Mutating a minibinder against an Endozoicomonas GreA/GreB domain protein

The target is an Endozoicomonas protein containing a transcription elongation factor GreA/GreB C-terminal domain. Its binding site is a mostly helical surface, with a few loop residues, that mixes hydrophobic, polar and charged side chains.

Target sequence: MNKNQIQEALVTAMEQQWHSALNAANQAHKTASDSENKPEHQYDTLALEAAYLAHGQSERVLELEQNLLKARKLIMKEYSVDDPIGLCALAVLQDAKKHEEYFFISPVGGGMQLSIAGKTITVINPDAPVSRKLIGSYLGDEIELPTGHWQEIIALY

Starting binder, 65 residues: SYEVLRLFLESMREFMKVLIKQIIAAIENGDDEKAIELLKFLIEALEVDAKRLKNYLERIEEERQ

Computed backbone of the complex, before any changes:
């Protein structure tokens, strides 16, 4: 398993998110700053709401940029069979019906799903309920997910 | 990036301008309840913006060591 592909996919997905947010923020700012028609500004509450929205969207872009920089700087720890699961681990879980789930534990991008080589990888932050069950566990352990379903950790990278 | 910082500062300037104009208008109209409400909003907005800029500056300084 090539974890560089995971980091590359994560960064790409976050770059798309950042670009979309930046475009929305720029558009909202143009709308809020278009004050050339003064008779239309007699409704001061509309002007305040538009400016507030635009500023809020610029704040979101700033936050997304911080997280994107963190994703680019991720150090992909290599996990061995004796290592406890932690940050930047890719864990493969299998239920009794042989369905496999791929989890990547990351400080940023939680909730994203990445498609790599036909597999869907679910990015989870360290505080997520699934992460709390995984962190500290070992390859071969059986764990009870928050849903009550038992799964075995069949691979760790 | 400085592009994102510039956008943040420009939107901050526009928002603060509009809000402060409304505070002054409320004072001039004798609408004390409105003036107090908007002043509280301004205080909260300034605190949030200061925290955002402080976090941004700390990140830049850490990257430079």
């Amino acid at each position: 398993m090539n974890k560089n592909q995971i980091q590359e996919a994560l960064v790409t997905a976050m770059e798309q998110q950042w670009h979309s947010a930046l475009n929305a923020a720029n558009q909202a700012h143009k709308t809020a700053s278009d004050s050339e028609n003064k008779p239309e500004h007699q409704y001061d509450t509309l002007a305040l709401e538009a400016a507030y929205l635009a500023h809020g969207q610029s704040e979101r872009v700033l936050e997304l940029e911080q997280n994107l920089l963190k994703a680019r700087k991720l150090i992909m720890k290599e996990y061995s069979v004796d290592d406890p699961i932690g940050l930047c681990a890719l864990a493969v879980l299998q239920d009794a019906k042989k369905h496999e789930e791929y989890f990547f534990i990351s400080p940023v991008g939680g909730g994203m799903q990445l498609s790599i080589a036909g597999k869907t990888i679910t990015v989870i932050n360290p505080d997520a309920p699934v992460s709390r069950k995984l962190i500290g566990s070992y390859l071969g352990d059986e764990i009870e997910l928050p849903t009550g379903h038992w799964q075995e950790i069949i691979a760790l990278y | 990036s400085y592009e994102v910082l510039r956008l943040f500062l420009e939107s901050m300037r526009e928002f603060m301008k509009v809000l402060i104009k409304q505070i002054i208008a409320a004072i001039e109209n004798g609408d004390d309840e409105k003036a107090i409400e908007l002043l509280k909003f301004l205080i909260e907005a300034l605190e949030v913006d200061a925290k955002r800029l402080k976090n941004y500056l700390e990140r830049i300084e850490e990257e430079r060591q």

All structures and outcomes here are computed predictions rather than laboratory measurements. The binder has two helices, the first running along the site from target Glu65 to target Asp44 and the second adding contacts alongside. Each design is made from the best one so far, called the reference, and compared with it. Mutations are always in the binder, and target residues are marked as such.

Here first is the binder carrying Glu3Met+Glu10Leu, which is predicted to bind about as well as the starting reference. In the first helix, Met3 rests against target Trp18 and Leu22, where the glutamate only grazed the latter. Position 10 stays at the fringe of target His29, and binder Ser1 loses its hydrogen bonds to target Glu65. Neither mutation is kept.

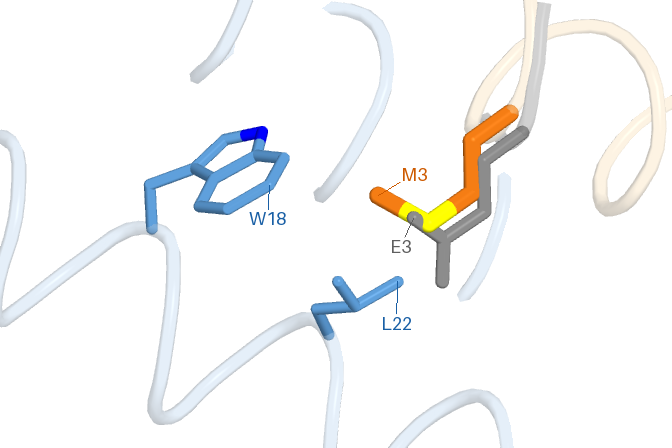
Glu3Met beside target Trp18 and Leu22, with the old side chain in gray, the new one in orange and target residues in blue. Each close-up shows one of several predicted models, with close polar atoms joined by dashes; the text follows the consensus of the predictions, so the two can differ.

Met12Lys+Tyr56Phe probably lowers affinity, according to the model. Lys12 keeps the methionine's packing and backbone hydrogen bond with target His55, and Phe56, in the second helix, still lies against target Leu62. The contacts do not explain the loss, and the pair is dropped.

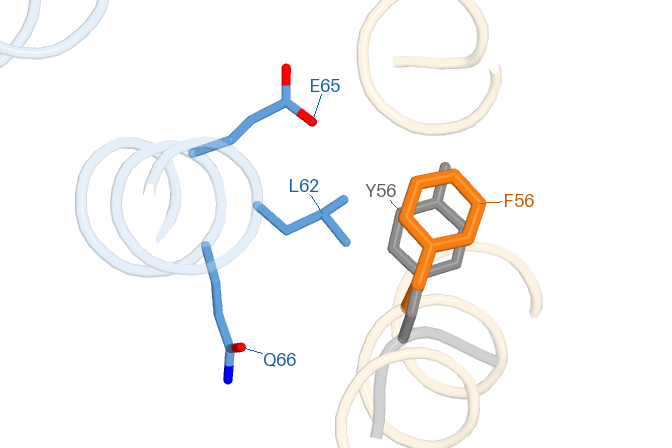
Tyr56Phe with target Leu62, Glu65 and Gln66.

With Arg52Asn+Arg59Met, the modelled complex is likely tighter than with the reference. Both sit in the second helix. Asn52 replaces a salt bridge to target Glu59 with a hydrogen bond. Met59 keeps the contact with target Gln66, reaches target Leu69 and removes a positive charge near target Lys70. Trading repulsion for hydrophobic packing plausibly helps, though either mutation could be responsible. This design becomes the reference.

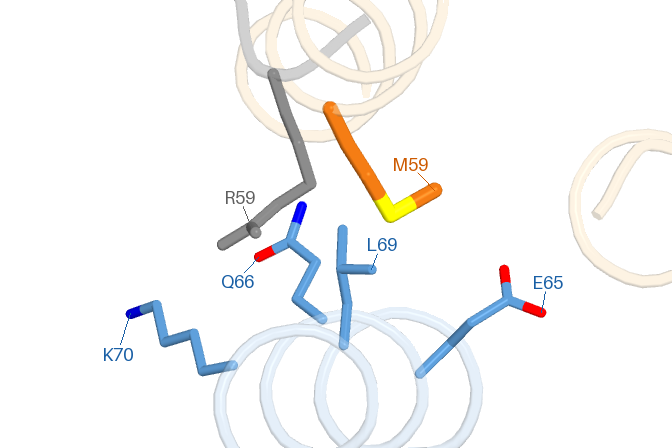
Arg59Met with target Glu65, Gln66, Leu69 and Lys70.

Phe15Trp+Lys34Ala is predicted to reduce affinity relative to this new reference. Phe15, midway along the first helix, fits among target Leu48, Ala51, Tyr52 and His55, while tryptophan holds only target Ala51 and Tyr52, perhaps because it is too bulky. Ala34 also gives up the lysine's contact with target Tyr43, so the blame is uncertain. Both are discarded.

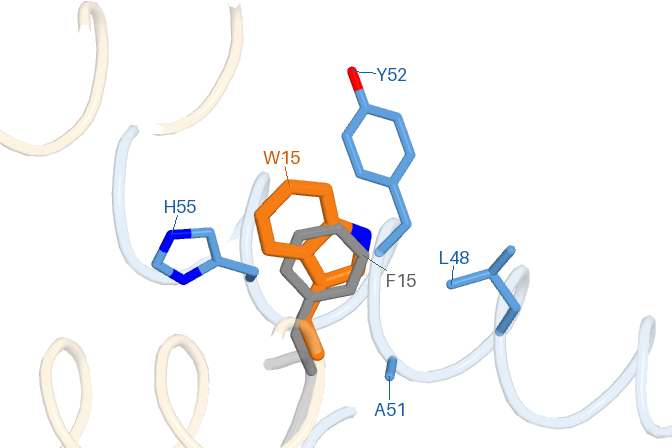
Phe15Trp with target Leu48, Ala51, Tyr52 and His55.

Next is the binder carrying Glu3Val+Ala25Glu, which roughly matches the reference in predicted binding. Both original residues only brush the target. Val3 makes no lasting contact, and Glu25 brings a like charge near target Asp44, apparently tolerable at this edge. The reference stays.

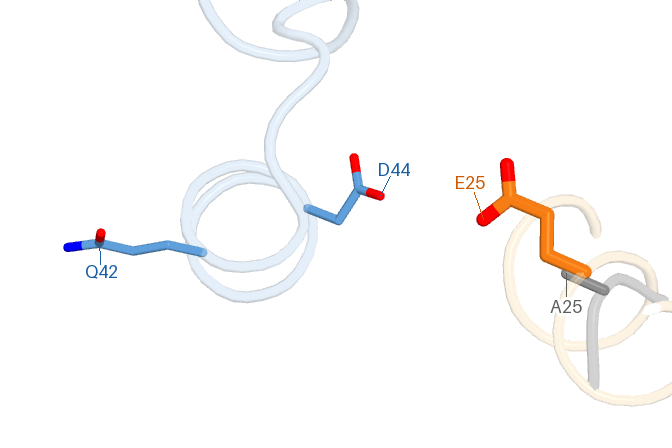
Ala25Glu with target Gln42 and Asp44.

Per the model, Leu7Gln+Asn55Trp probably weakens binding. Leu7 lies across target Ala25, Asn26, His29 and Ser58. Glutamine hydrogen bonds to target Ser58 and the target Ala25 backbone, but leaves target Asn26 and His29. Binder Trp55 adds packing against target Leu62, Glu63 and Gln66, while binder Asn52 loses target Glu59. The new contacts seemingly fail to repay the old, and the pair is dropped.

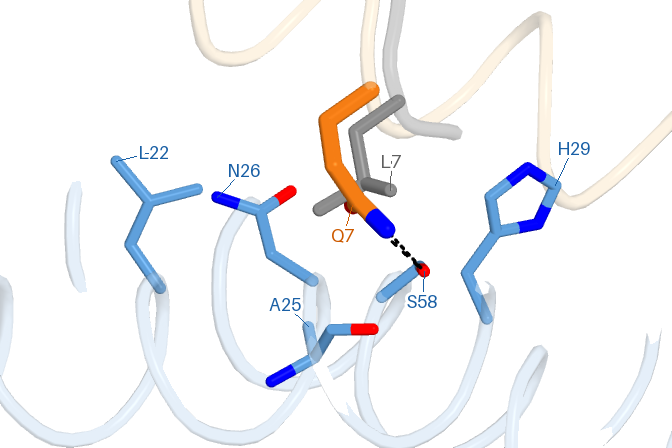
Leu7Gln with target Leu22, Ala25, Asn26, His29 and Ser58.

The complex with Gln22Arg+Ala25Leu is computed to be about as tight as the reference complex. Late in the first helix, Arg22 still touches target Leu48 but loses the glutamine's contact with target Tyr43 and its hydrogen bond to the target Asp44 backbone. Leu25 finds no steady partner. That bond appears dispensable, and the reference is unchanged.

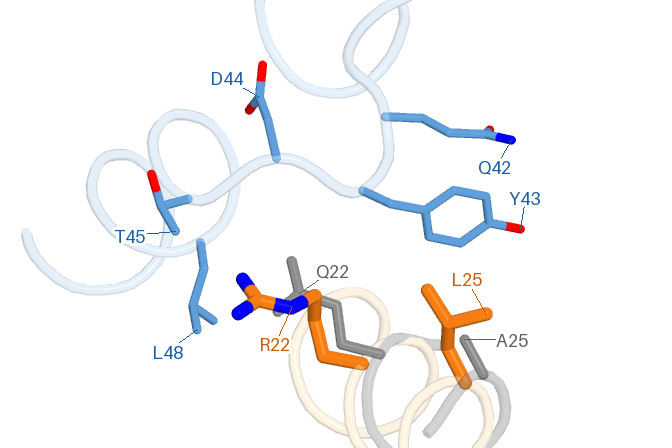
Gln22Arg+Ala25Leu with target Gln42, Tyr43, Asp44 and Leu48.

Ser1Tyr+Phe8Gln is predicted to reduce affinity sharply. In the reference, Ser1 hydrogen bonds to target Glu65, and the Phe8 ring covers target His55, Ser58, Glu59 and Leu62. The mutant cannot be placed reliably on the target, so there are no new contacts to interpret. Neither mutation is kept.

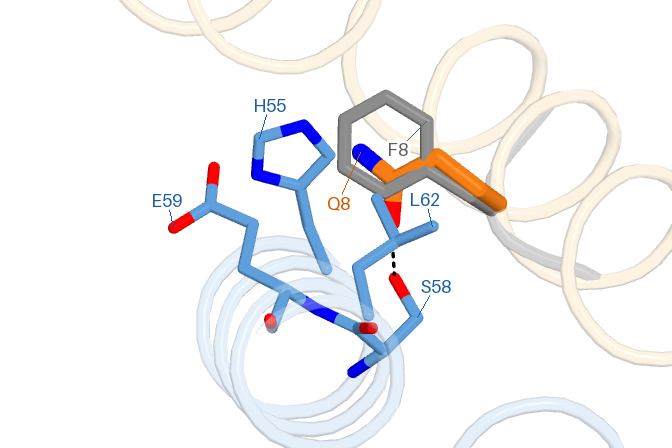
Phe8Gln with target His55, Ser58, Glu59 and Leu62.

The binder carrying Gln22Asn+Phe41Leu is expected to bind much like the reference. The shorter Asn22 keeps the hydrogen bond to the target Asp44 backbone but not the glutamine's packing. In the second helix, Leu41 only skims target Tyr52, where phenylalanine sat against it. These contacts seem to contribute little, and the reference stays.

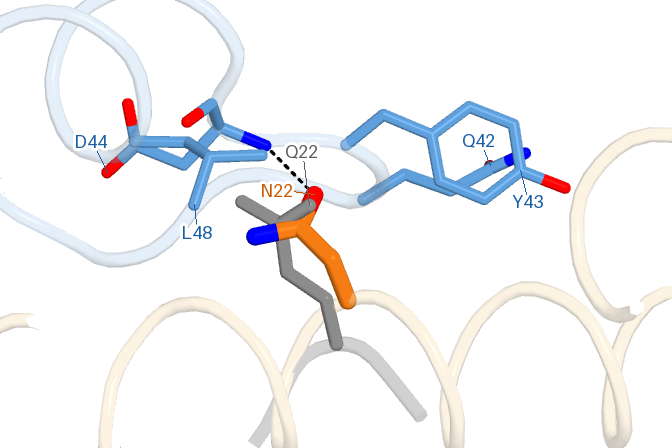
Gln22Asn with target Gln42, Tyr43, Asp44 and Leu48.

By the model's estimate, Phe8Asn+Leu19Ile probably lowers affinity. Ile19 touches target Leu48 as leucine did. Asn8 hydrogen bonds to target Ser58 and retains target Leu62, but no longer covers target His55 or Glu59, and binder Ser11 loses its hydrogen bonds to target His55 and Ser58. The missing ring is the likelier cause, and both mutations are dropped.

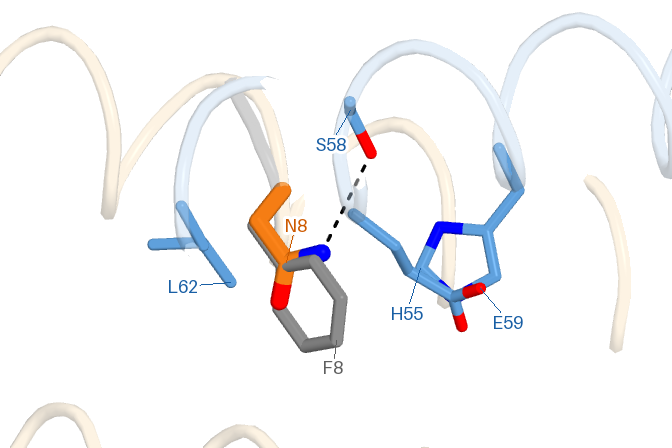
Phe8Asn with target His55, Ser58, Glu59 and Leu62.

With Phe8Gln+Ala26Trp, the modelled complex is likely far looser. Trp26 touches target Tyr43 as alanine did. Gln8 hydrogen bonds to target Ser58 and the target Glu59 backbone but leaves target His55 and Leu62, and binder Ser11 also loses target His55. Polar bonds appear a poor substitute for the ring's broad nonpolar face. The pair is discarded.

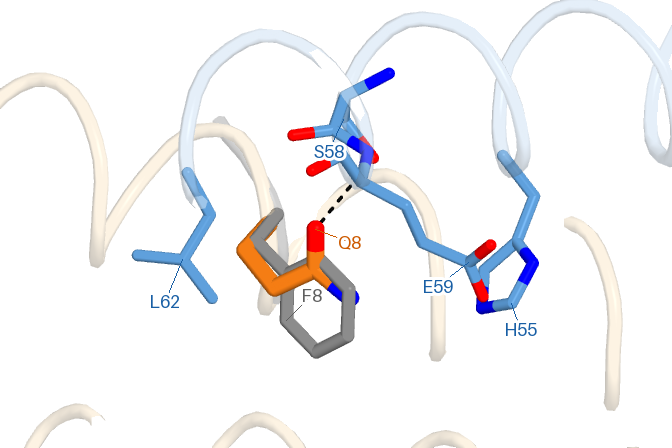
Phe8Gln with target His55, Ser58, Glu59 and Leu62.

Met12Ser+Val18Gln is predicted to roughly preserve affinity. Gln18 lies against target Ala47 and Leu48 as valine did, while the small Ser12 hardly reaches target His55. Binder Phe8 also slips off that histidine, and binder Ser11 trades its hydrogen bond there for one to target His29, which may compensate. The reference stays.

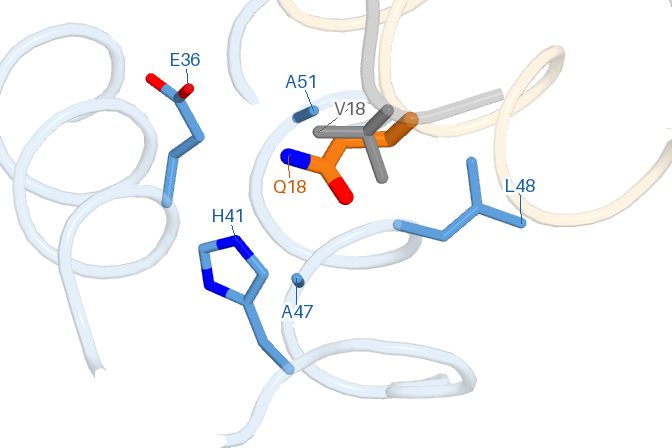
Val18Gln with target Glu36, His41, Ala47, Leu48 and Ala51.

Now take the binder carrying Met12Tyr+Glu63Asp, which underperforms the reference in predicted binding. Tyr12 keeps the methionine's contacts with target His55. Near the binder's end, Asp63 exchanges packing against target Leu69 for a salt bridge to target Lys73. Neither looks harmful locally, but binder Asn52 loses target Glu59 and binder Asp49 now sits near that like charge, which might contribute. Both are dropped.

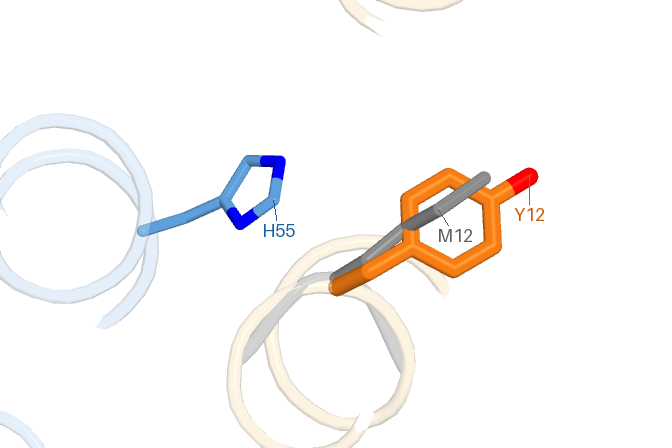
Met12Tyr with target His55.

In the model, Val18Gln+Met59Tyr probably leaves affinity about the same. Gln18 again keeps the valine's contacts. Tyr59 retains target Gln66 and Leu69 and adds target Glu65, suggesting that another large, uncharged side chain can stand in for methionine. Neither is carried forward.

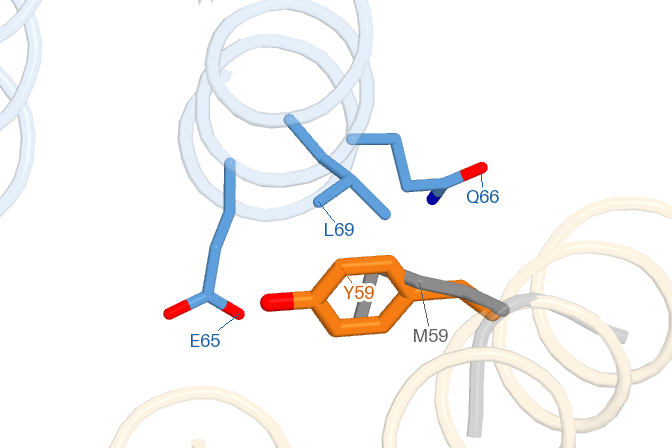
Met59Tyr with target Glu65, Gln66 and Leu69.

The predicted complex with Glu10Tyr+Glu63Ile is likely no tighter or looser than the reference complex. Tyr10 meets target His29 and Ile63 meets target Leu69, just as the glutamates did, so neither charge seems essential. Binder Leu7 loses much of its packing, while binder Ser11 gains a hydrogen bond to target His29. The reference is unchanged.

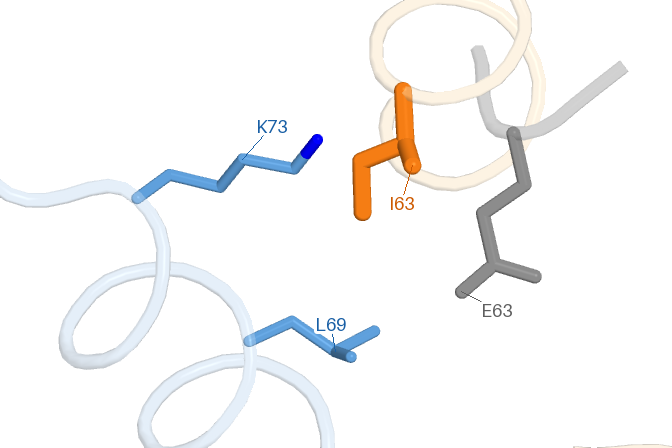
Glu63Ile with target Leu69 and Lys73.

Val4Glu+Asn55Ile is predicted to reduce affinity. Early in the first helix, Val4 occupies a largely hydrophobic patch formed by target Trp18, Val61, Leu62 and Glu65. The binder now shifts, placing Glu4 against target His19 and Leu22, while Ile55 meets target Glu65 and Gln66. A carboxylate plausibly suits neither the original greasy patch nor its acidic rim. The pair is dropped.

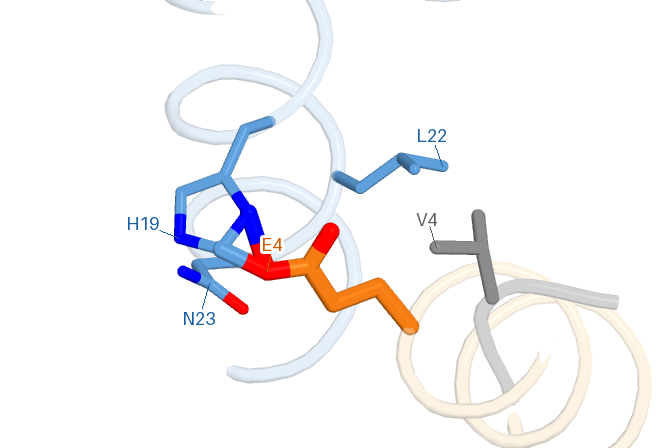
Val4Glu with target His19, Leu22 and Asn23, the old binder laid onto the new pose.

The binder carrying Phe8Leu+Asp31Arg falls far below the reference in predicted binding. Position 31, in the binder's loop, hardly engages the target before or after. Leu8 keeps target Ser58 and Leu62 but misses target His55 and Glu59, and binder Ser11 loses its bond to target His55. Hydrophobicity alone therefore seems insufficient at position 8. Neither is kept.

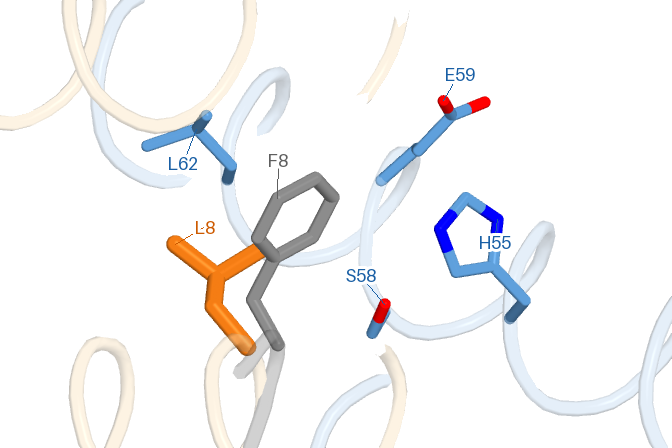
Phe8Leu with target His55, Ser58, Glu59 and Leu62.

Per the model, Glu14His+Ala50Glu probably boosts affinity. Glu14, in the first helix, touched only target Ser33. His14 nestles among target Ala32, Ser33, Glu36 and Ala51, hydrogen bonding to the target Ala32 backbone and to target Glu36. Histidine can donate hydrogen bonds to these acceptors, which a charged glutamate cannot. Position 50 has no steady target contact either way, so His14 is the likelier contributor, though it is not tested alone. This design becomes the reference.

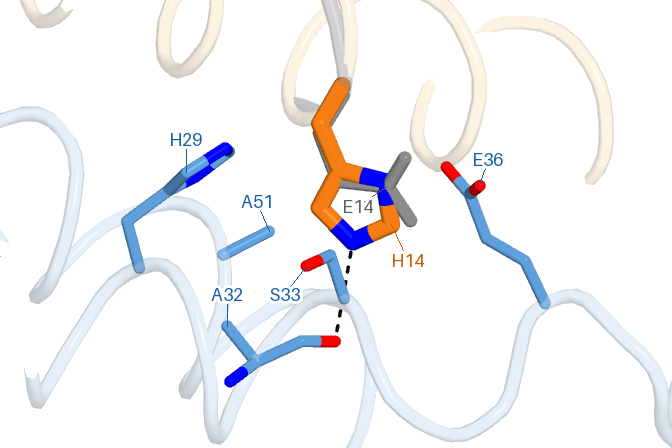
Glu14His with target His29, Ala32, Ser33, Glu36 and Ala51.

With Val4Tyr+Phe8Val, the modelled complex is likely much looser than with the updated reference. Tyr4 lies against target Ser58 and Leu62, abandoning target Trp18, Val61 and Glu65, and Val8 merely grazes target Ser58. A ring at position 4 apparently cannot replace the one removed a turn away. Both are discarded.

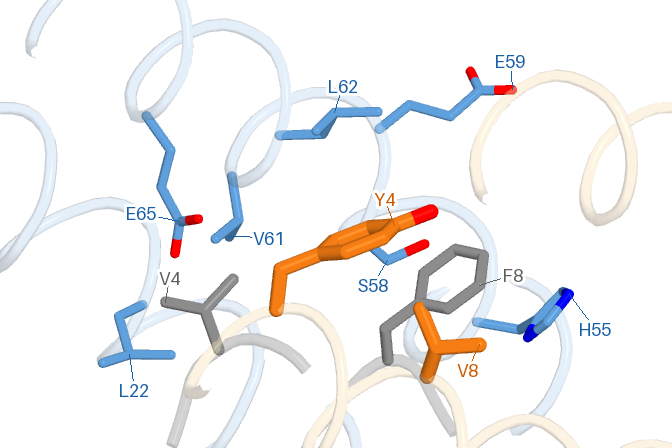
Val4Tyr+Phe8Val with target His55, Ser58, Glu59, Val61, Leu62 and Glu65.

The best design overall carries Glu14His+Ala50Glu+Arg52Asn+Arg59Met. It is predicted to bind far better than the starting binder, and its interface is modelled with confidence.

Final sequence: SYEVLRLFLESMRHFMKVLIKQIIAAIENGDDEKAIELLKFLIEALEVDEKNLKNYLEMIEEERQ

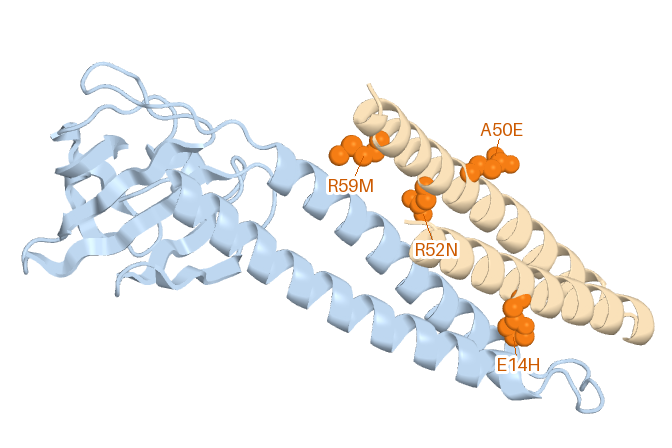
The whole final complex, with the target in pale blue, the binder in pale orange and side chains that differ from the start as orange spheres.

Since the mutations come in pairs, advice on any single position is an inference. The predictions most consistently favor phenylalanine at binder position 8, spanning target His55 to Leu62, with Ser11 hydrogen bonding nearby. Along the same helix they favor a compact hydrophobic residue at 4, leucine at 7, phenylalanine at 15, and histidine at 14 to bond with target Ala32 and Glu36. On the second helix they favor asparagine at 52 together with a large, uncharged residue at 59. Binder positions 3, 10, 18, 22 and 25 look tolerant.

The predictions argue against a polar or smaller aliphatic residue at binder position 8, an acid or a bulky ring at 4, glutamine at 7, tryptophan at 15 and a positive charge beside target Lys70. Lysine and tyrosine at 12 are also suspect, though serine appears acceptable. Overall, they favor keeping the first helix's hydrophobic packing intact and adding hydrogen bonds beside it.